The site considered here, on an NlpC/P60 family protein from Selenomonadales, posed a problem of mixed chemistry. Its loops and strands offered modest hydrophobic side chains interspersed with polar backbone groups and a few charges, so a binder had to cover the former without leaving the latter buried and unpaired.

Target sequence: MPAISDLVGKPFLDDAMGPDSYCCWGLAVEVFRRFGVCLPDYRAACASVASGIAEKGGEWVRCGGEMPVPALMLFTTAGICDHVGVYLGSEKFIHAHEMGGVTVVPTNHIFWKKRIEGYYRPGWLP

Starting nanobody: QVQLQESGGGLVQPGGSLRLSCAASGRLINIVSMSWFRQAPGKEREFVATARVLDGSLFYADSVQGRFTVSRDNAKNTVYLQMNSLKPEDTAVYYCAIIKLDDDLISEIYWGQGTQVTVSS

Folding the sequences together gives this model.
Amino acid sequence: MPAISDLVGKPFLDDAMGPDSYCCWGLAVEVFRRFGVCLPDYRAACASVASGIAEKGGEWVRCGGEMPVPALMLFTTAGICDHVGVYLGSEKFIHAHEMGGVTVVPTNHIFWKKRIEGYYRPGWLP
Amino acid sequence: QVQLQESGGGLVQPGGSLRLSCAASGRLINIVSMSWFRQAPGKEREFVATARVLDGSLFYADSVQGRFTVSRDNAKNTVYLQMNSLKPEDTAVYYCAIIKLDDDLISEIYWGQGTQVTVSS
Repeated sequence: MPAISDLVGKPFLDDAMGPDSYCCWGLAVEVFRRFGVCLPDYRAACASVASGIAEKGGEWVRCGGEMPVPALMLFTTAGICDHVGVYLGSEKFIHAHEMGGVTVVPTNHIFWKKRIEGYYRPGWLP
Repeated sequence: QVQLQESGGGLVQPGGSLRLSCAASGRLINIVSMSWFRQAPGKEREFVATARVLDGSLFYADSVQGRFTVSRDNAKNTVYLQMNSLKPEDTAVYYCAIIKLDDDLISEIYWGQGTQVTVSS
């Protein structure tokens, strides 16, 4: 796993793509880049990216069974898919969120586990 | 366990200054950042400033850039927020936050109880 602990504690800002601050999508792009994967330039707000992937799939493949590393995680609020994070393996994910900025969170976290919509991998990769 | 105690809030006129302090105690191992957030009535909590421990970097929200300064006292595990040129829109409860990493690289976030800042003529 590439180094990611230097990202922890950076603040959340809307539309931020790093290196000083991140929105949820901006952080996902940076984490995937560290794993050697370039993500598409969606030019959309984090919530629009999340809902678009959940509803249409497009280039993303929803994972079943064993989860790859990295995987994109989608999250819902009140049934609406509006947030993303990145699965790091070992039952943890990293995300940027307004409440705390960039953090690493266990997948069984009492607040977040109920909000996991699913795990996705880039469909253009094997 | 980490405990955070904010102080220094109060009532100040527009254009005035306040200095907030946040003293941390307890298990202070592997701290990665010490930050300030604020929440105005009827609004969501928003980021104000952060001081990263690893590299000493300082970050500010656009709305406070140039007016607020975050700093740390390494020996006392205390973070400060110097607030200058205060405006009525800076009125909020200000919260201190610390992020530390546990042995499994899971983030632990600790929050203070907040200190009220009111900017009013």

Residues were numbered sequentially along each chain, not by an antibody scheme. Every structure and every effect on binding was computed, with each outcome reflecting how a predicted interface was rated and not any measurement.

Initially, the nanobody's CDR1 and CDR2 lay against the target loop spanning Val8 to Pro11, while CDR3 met the target strand around Thr103 and Val104. Each mutant was compared with the parent sequence, meaning the best design so far.

## Mutant 1

Histidine in place of Phe59 (CDR2), with lysine in place of Ile109 (CDR3), came out behind in the prediction. The histidine kept the phenylalanine's contacts with target Pro11 and Asp20. The lysine traded packing on target Thr103 for a hydrogen bond to the backbone of target Met99. That may have been a poor exchange, but neither mutation was tested alone.

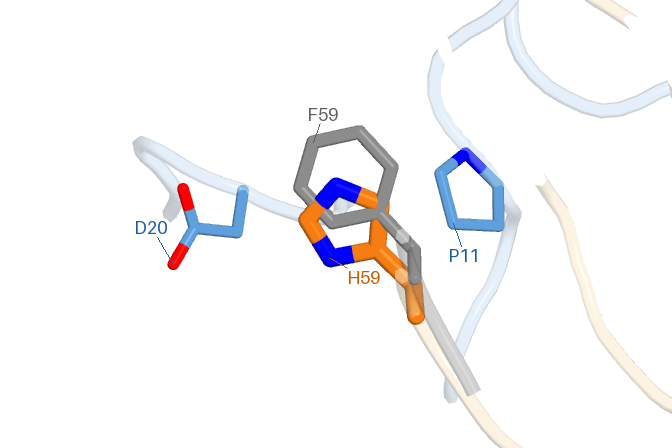
Histidine in place of Phe59 near target Pro11 and Asp20, with the old side chain gray, the new one orange and target residues blue. The close-ups each come from a single predicted structure, whose polar contacts are dashed; the text counts only contacts that most of the models share.

## Mutant 2

With histidine in place of Thr50 (CDR2) and phenylalanine in place of Leu105 (CDR3), the prediction fell far behind. Thr50 had only grazed target Gly9 and Pro11, and Leu105 target Lys92 and Val104. The mutant could not be placed reliably, perhaps because one or both rings lacked room.

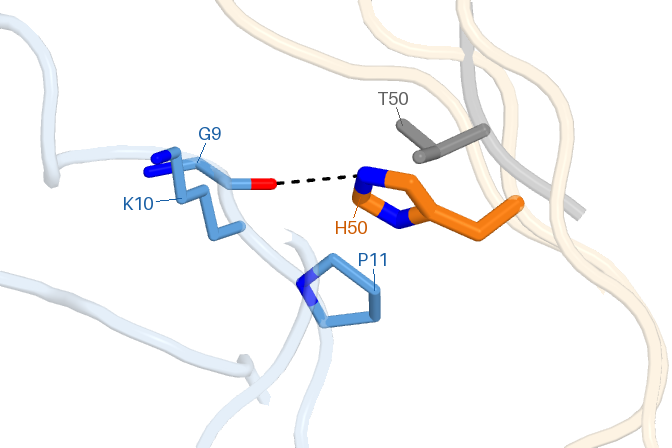
Histidine in place of Thr50 near target Gly9, Lys10 and Pro11.

## Mutant 3

Glycine in place of Ser33 (CDR1) came out behind the parent sequence. The serine had made only slight contact with target Gly9, yet without it the modelled binding position became uncertain. Losing the hydroxyl or loosening the loop could have been responsible.

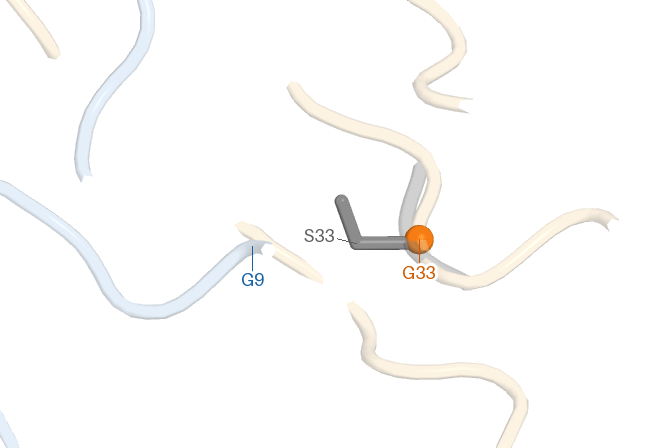
Glycine in place of Ser33 beside target Gly9.

## Mutant 4

Tyrosine in place of Ser33 left the design far behind, with no dependable model of the complex. Because target Gly9 has no side chain, the binder probably approached its backbone closely, leaving space for serine but not for a ring.

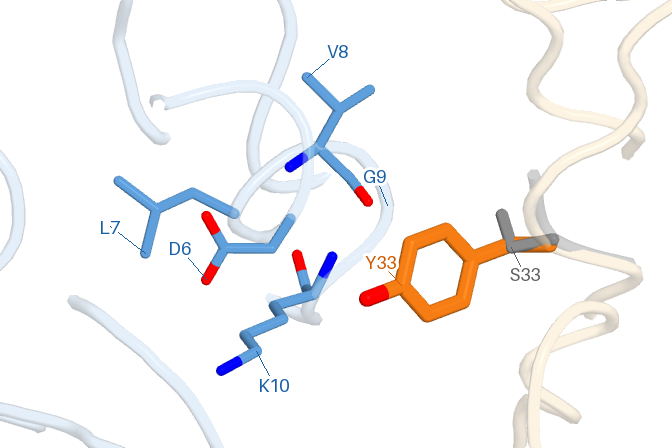
Tyrosine in place of Ser33, overlaid on the parent's pose near target Asp6 to Lys10.

## Mutant 5

Aspartate in place of Arg52 (CDR2), together with tyrosine in place of Phe59, came out far behind, without a convincing predicted arrangement. The arginine had hydrogen-bonded to the backbone of target Asp6 and Val8 and rested on target Lys10. A carboxylate would suit those backbone carbonyls poorly, although the tyrosine, adding a hydroxyl near target Pro11 and Asp20, may have shared the blame.

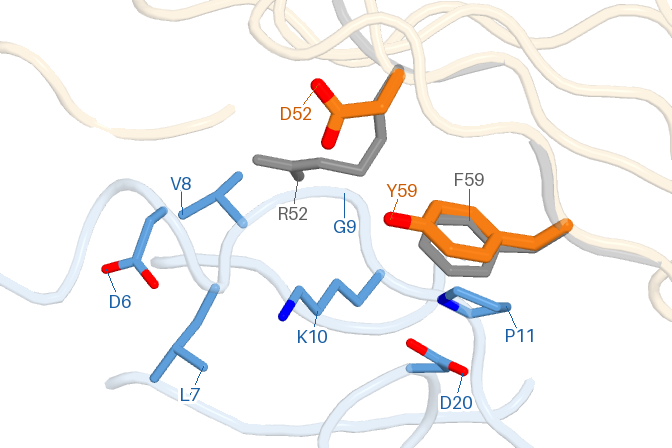
Aspartate and tyrosine in place of Arg52 and Phe59, overlaid on the parent's pose near target Asp6 to Pro11 and Asp20.

## Mutant 6

Proline in place of Leu105 and asparagine in place of Ser107, both in CDR3, put the prediction far behind. Ser107 had packed against target Thr103 and Val104 and bonded to the latter's backbone through both its own backbone and its hydroxyl. No reliable placement remained, and either a proline-constrained loop or a longer side chain might have disturbed this pairing.

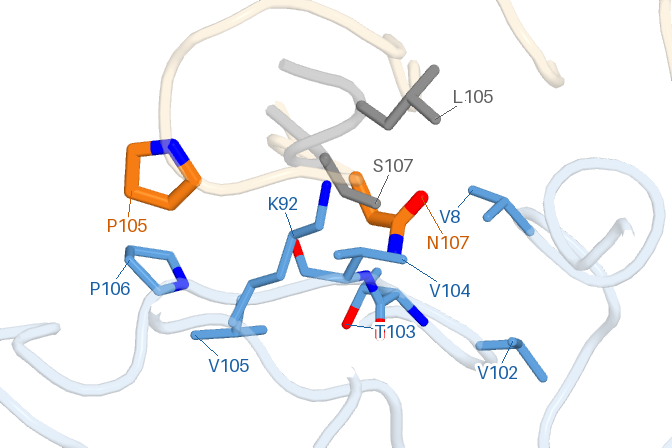
Proline and asparagine in place of Leu105 and Ser107, overlaid on the parent's pose near target Lys92 and Val102 to Pro106.

## Mutant 7

The mutant with tryptophan in place of Ser107 finished far behind and had no credible modelled position. The bulky indole probably kept the binder's backbone from reaching target Val104.

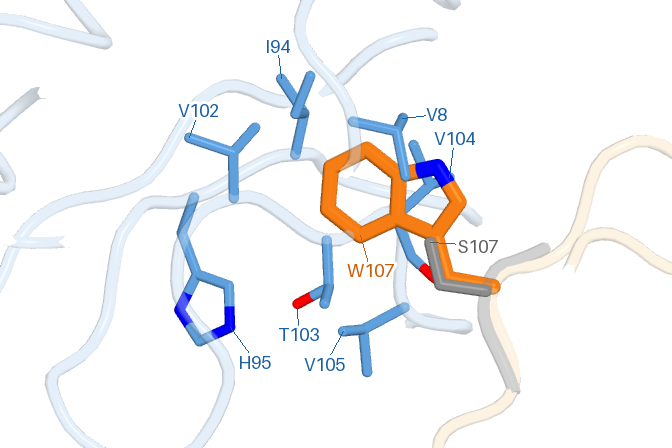
Tryptophan in place of Ser107, overlaid on the parent's pose near target Val102 to Val105.

## Mutant 8

Histidine in place of Thr50, now alone, came out behind. The light contact with target Gly9 and Pro11 gave way to an uncertain interface, consistent with limited space. The larger loss in mutant 2 suggested that the phenylalanine at binder position 105 had added a cost.

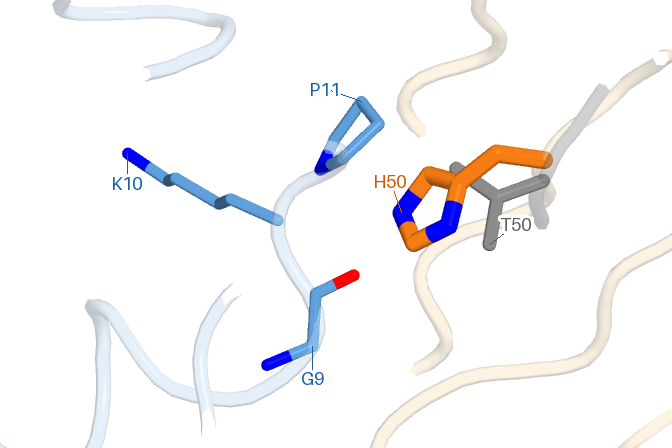
Histidine in place of Thr50 beside target Gly9 to Pro11.

## Mutant 9

Asparagine in place of Ser107, by itself, fell far behind in the prediction and again left the complex unresolved. It was therefore enough to account for mutant 6. Polarity alone apparently could not reproduce the serine's compact hydrogen bonding to target Val104.

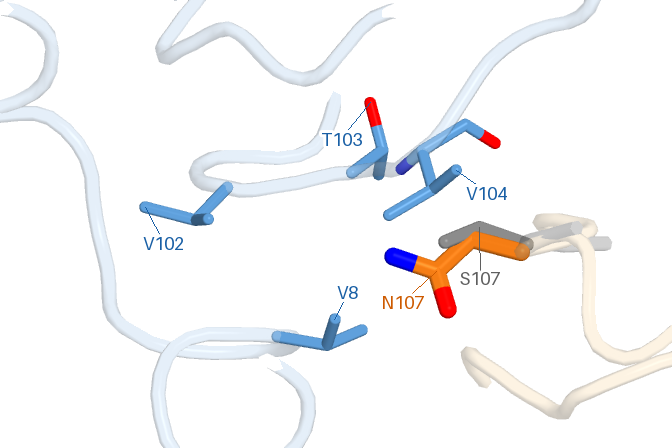
Asparagine in place of Ser107, overlaid on the parent's pose near target Val8 and Val102 to Val104.

## Mutant 10

Methionine in place of Leu101 (CDR3) came out ahead in the prediction and became the parent sequence. The leucine had touched only target Val8, whereas the longer, more flexible methionine also reached target Ser5. Binder Leu105, Ile109 and Trp111 gained contacts with target Ile4, Gly100 and Met99, respectively, suggesting that the whole loop had settled more closely.

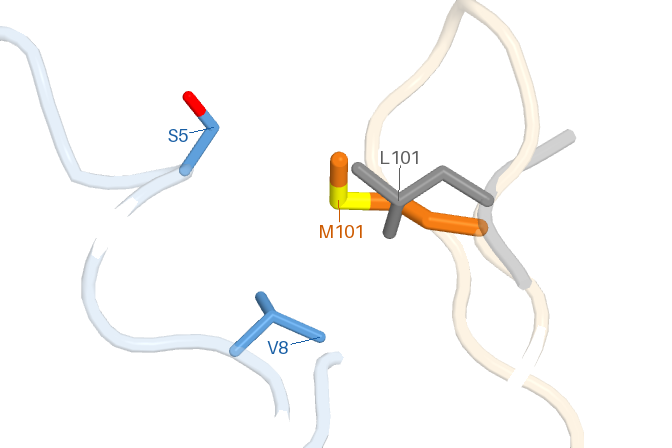
Methionine in place of Leu101 beside target Ser5 and Val8.

## Mutant 11

Aspartate in place of Leu105, with lysine in place of Ser107, dropped far behind and could not be positioned with confidence. Leu105 had by now lain against target Ile4, Ser5 and Val104, a largely nonpolar patch ill suited to a charge. The lysine also removed the hydroxyl that bonded to target Val104, so either mutation could have been decisive.

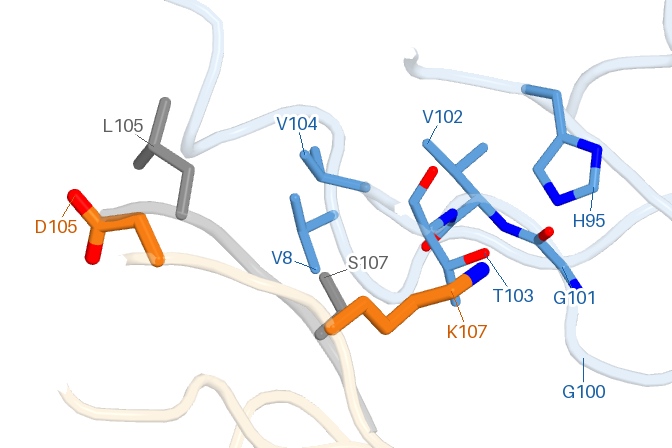
Aspartate and lysine in place of Leu105 and Ser107, overlaid on the parent's pose near target Val8 and Gly100 to Val104.

## Mutant 12

Threonine in place of Phe59 moved the prediction ahead and was carried forward. The ring had touched target Pro11, Leu13, Asp20 and Ser21, of which the threonine retained only Pro11, while binder Ser33 now packed on target Gly9. The lost contacts did not explain the gain, though a smaller residue may have let the neighboring loops seat better.

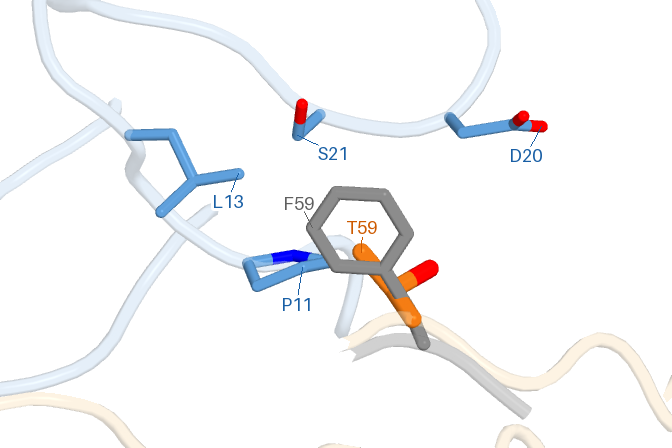
Threonine in place of Phe59 near target Pro11, Leu13, Asp20 and Ser21.

## Mutant 13

Leucine in place of Ser107 came out far behind, with no trustworthy model of the interface. Leucine lacked the hydroxyl for bonding to target Val104 and, like the other replacements here, probably crowded the strand.

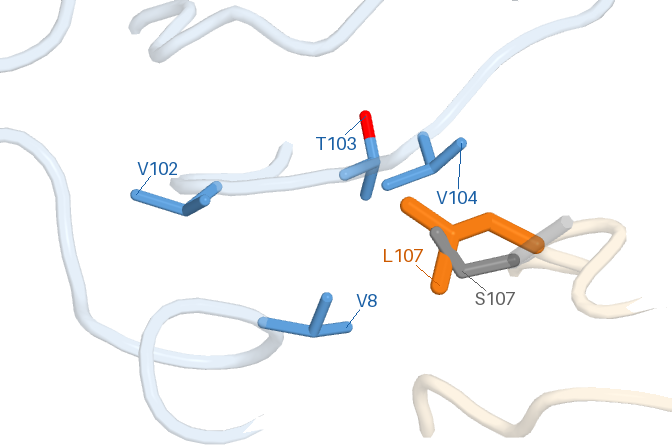
Leucine in place of Ser107, overlaid on the parent's pose near target Val8 and Val102 to Val104.

## Mutant 14

Tyrosine in place of Val32 (CDR1), combined with leucine in place of Ser107, also landed far behind, its placement uncertain. The valine had rested on target Val8. Since the leucine alone had caused a large loss, little could be inferred about the tyrosine.

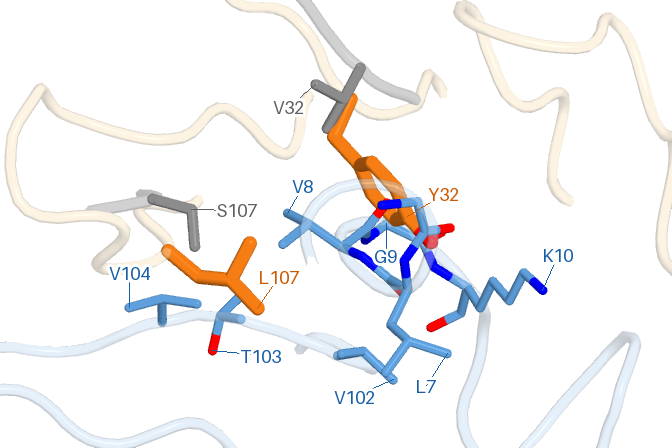
Tyrosine and leucine in place of Val32 and Ser107, overlaid on the parent's pose near target Asp6 to Lys10 and Val102 to Val104.

## Mutant 15

Methionine in place of Val32 and isoleucine in place of Arg52 came out ahead, giving a new parent sequence. The methionine kept the contact with target Val8. The isoleucine gave up the hydrogen bonds to the backbone of target Asp6 and Val8 but still packed on target Lys10, possibly benefiting from the removal of a like charge. Binder Ile99 gained contact with target Gly9, while binder Trp111 lost target Met99. Neither mutation could be credited separately.

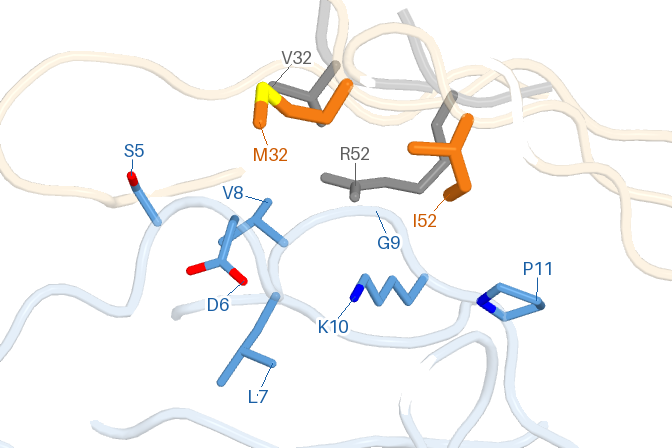
Methionine and isoleucine in place of Val32 and Arg52 near target Ser5 to Pro11.

## Mutant 16

Tyrosine in place of Ser33, on this parent sequence, fell far behind in the prediction. The serine had now both packed on target Gly9 and hydrogen-bonded to its backbone. As in mutant 4, the tyrosine yielded no reliable complex, presumably through crowding.

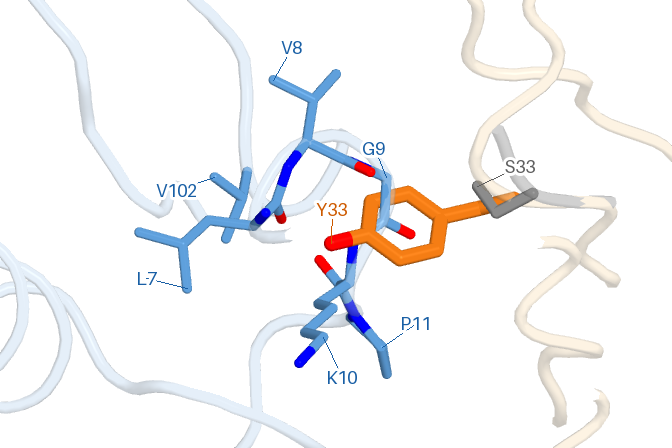
Tyrosine in place of Ser33, overlaid on the parent's pose near target Leu7 to Pro11.

## Mutant 17

Valine in place of Ile99 (CDR3) came out about level, and the parent sequence was retained. The shorter side chain kept target Gly9 but lost target Thr103, while binder Trp111 regained target Met99. These small changes may have offset each other.

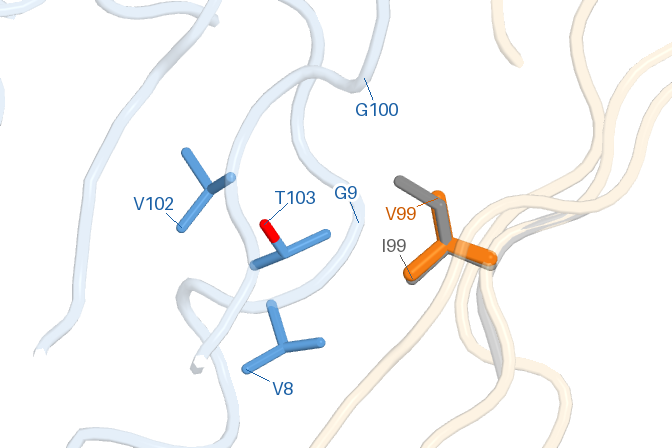
Valine in place of Ile99 near target Gly9 and Thr103.

## The final design and its site

The best design was mutant 15, carrying Met32, Ile52, Thr59 and Met101. It came out far ahead of the starting nanobody, with a confidently predicted interface.

Final sequence: QVQLQESGGGLVQPGGSLRLSCAASGRLINIMSMSWFRQAPGKEREFVATAIVLDGSLTYADSVQGRFTVSRDNAKNTVYLQMNSLKPEDTAVYYCAIIKMDDDLISEIYWGQGTQVTVSS

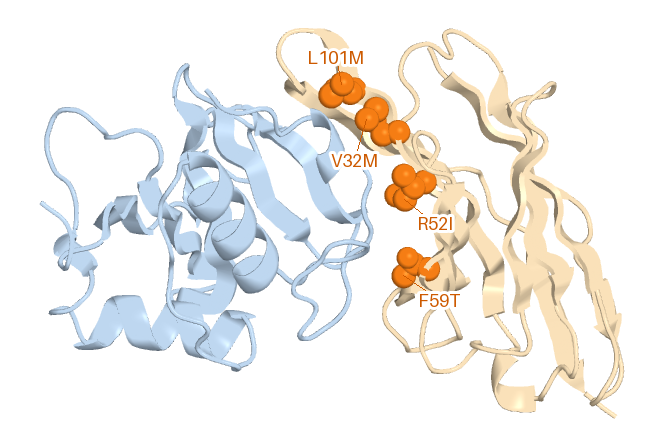
The whole final complex, with the target pale blue, the binder pale orange and side chains differing from the start as orange spheres.

The predictions favored small hydroxyl-bearing residues where the binder met the target's backbone: Ser107 against target Val104, and Ser33 against target Gly9. Every replacement tried at either position came out behind. Near target Pro11, they favored threonine over histidine at binder position 50 and over phenylalanine at 59.

Around these anchors, the favored side chains were aliphatic. Binder Met101 covered target Ser5 and Val8, Leu105 lay on target Ile4 and Val104, and either isoleucine or valine served at binder position 99. Met32 and Ile52, supported only as a pair, met target Val8 and Lys10. The modelled interface also included binder Phe47 on target Pro11 and Leu13, and a salt bridge from binder Asp104 to target Lys92, neither of them varied.

The clearest features to avoid were added bulk at binder positions 33, 50 and 107 and loss of the serine side chain at 33. New charges at 52, 105, 107 and 109 appeared only in losing combinations, so the evidence against them was less direct.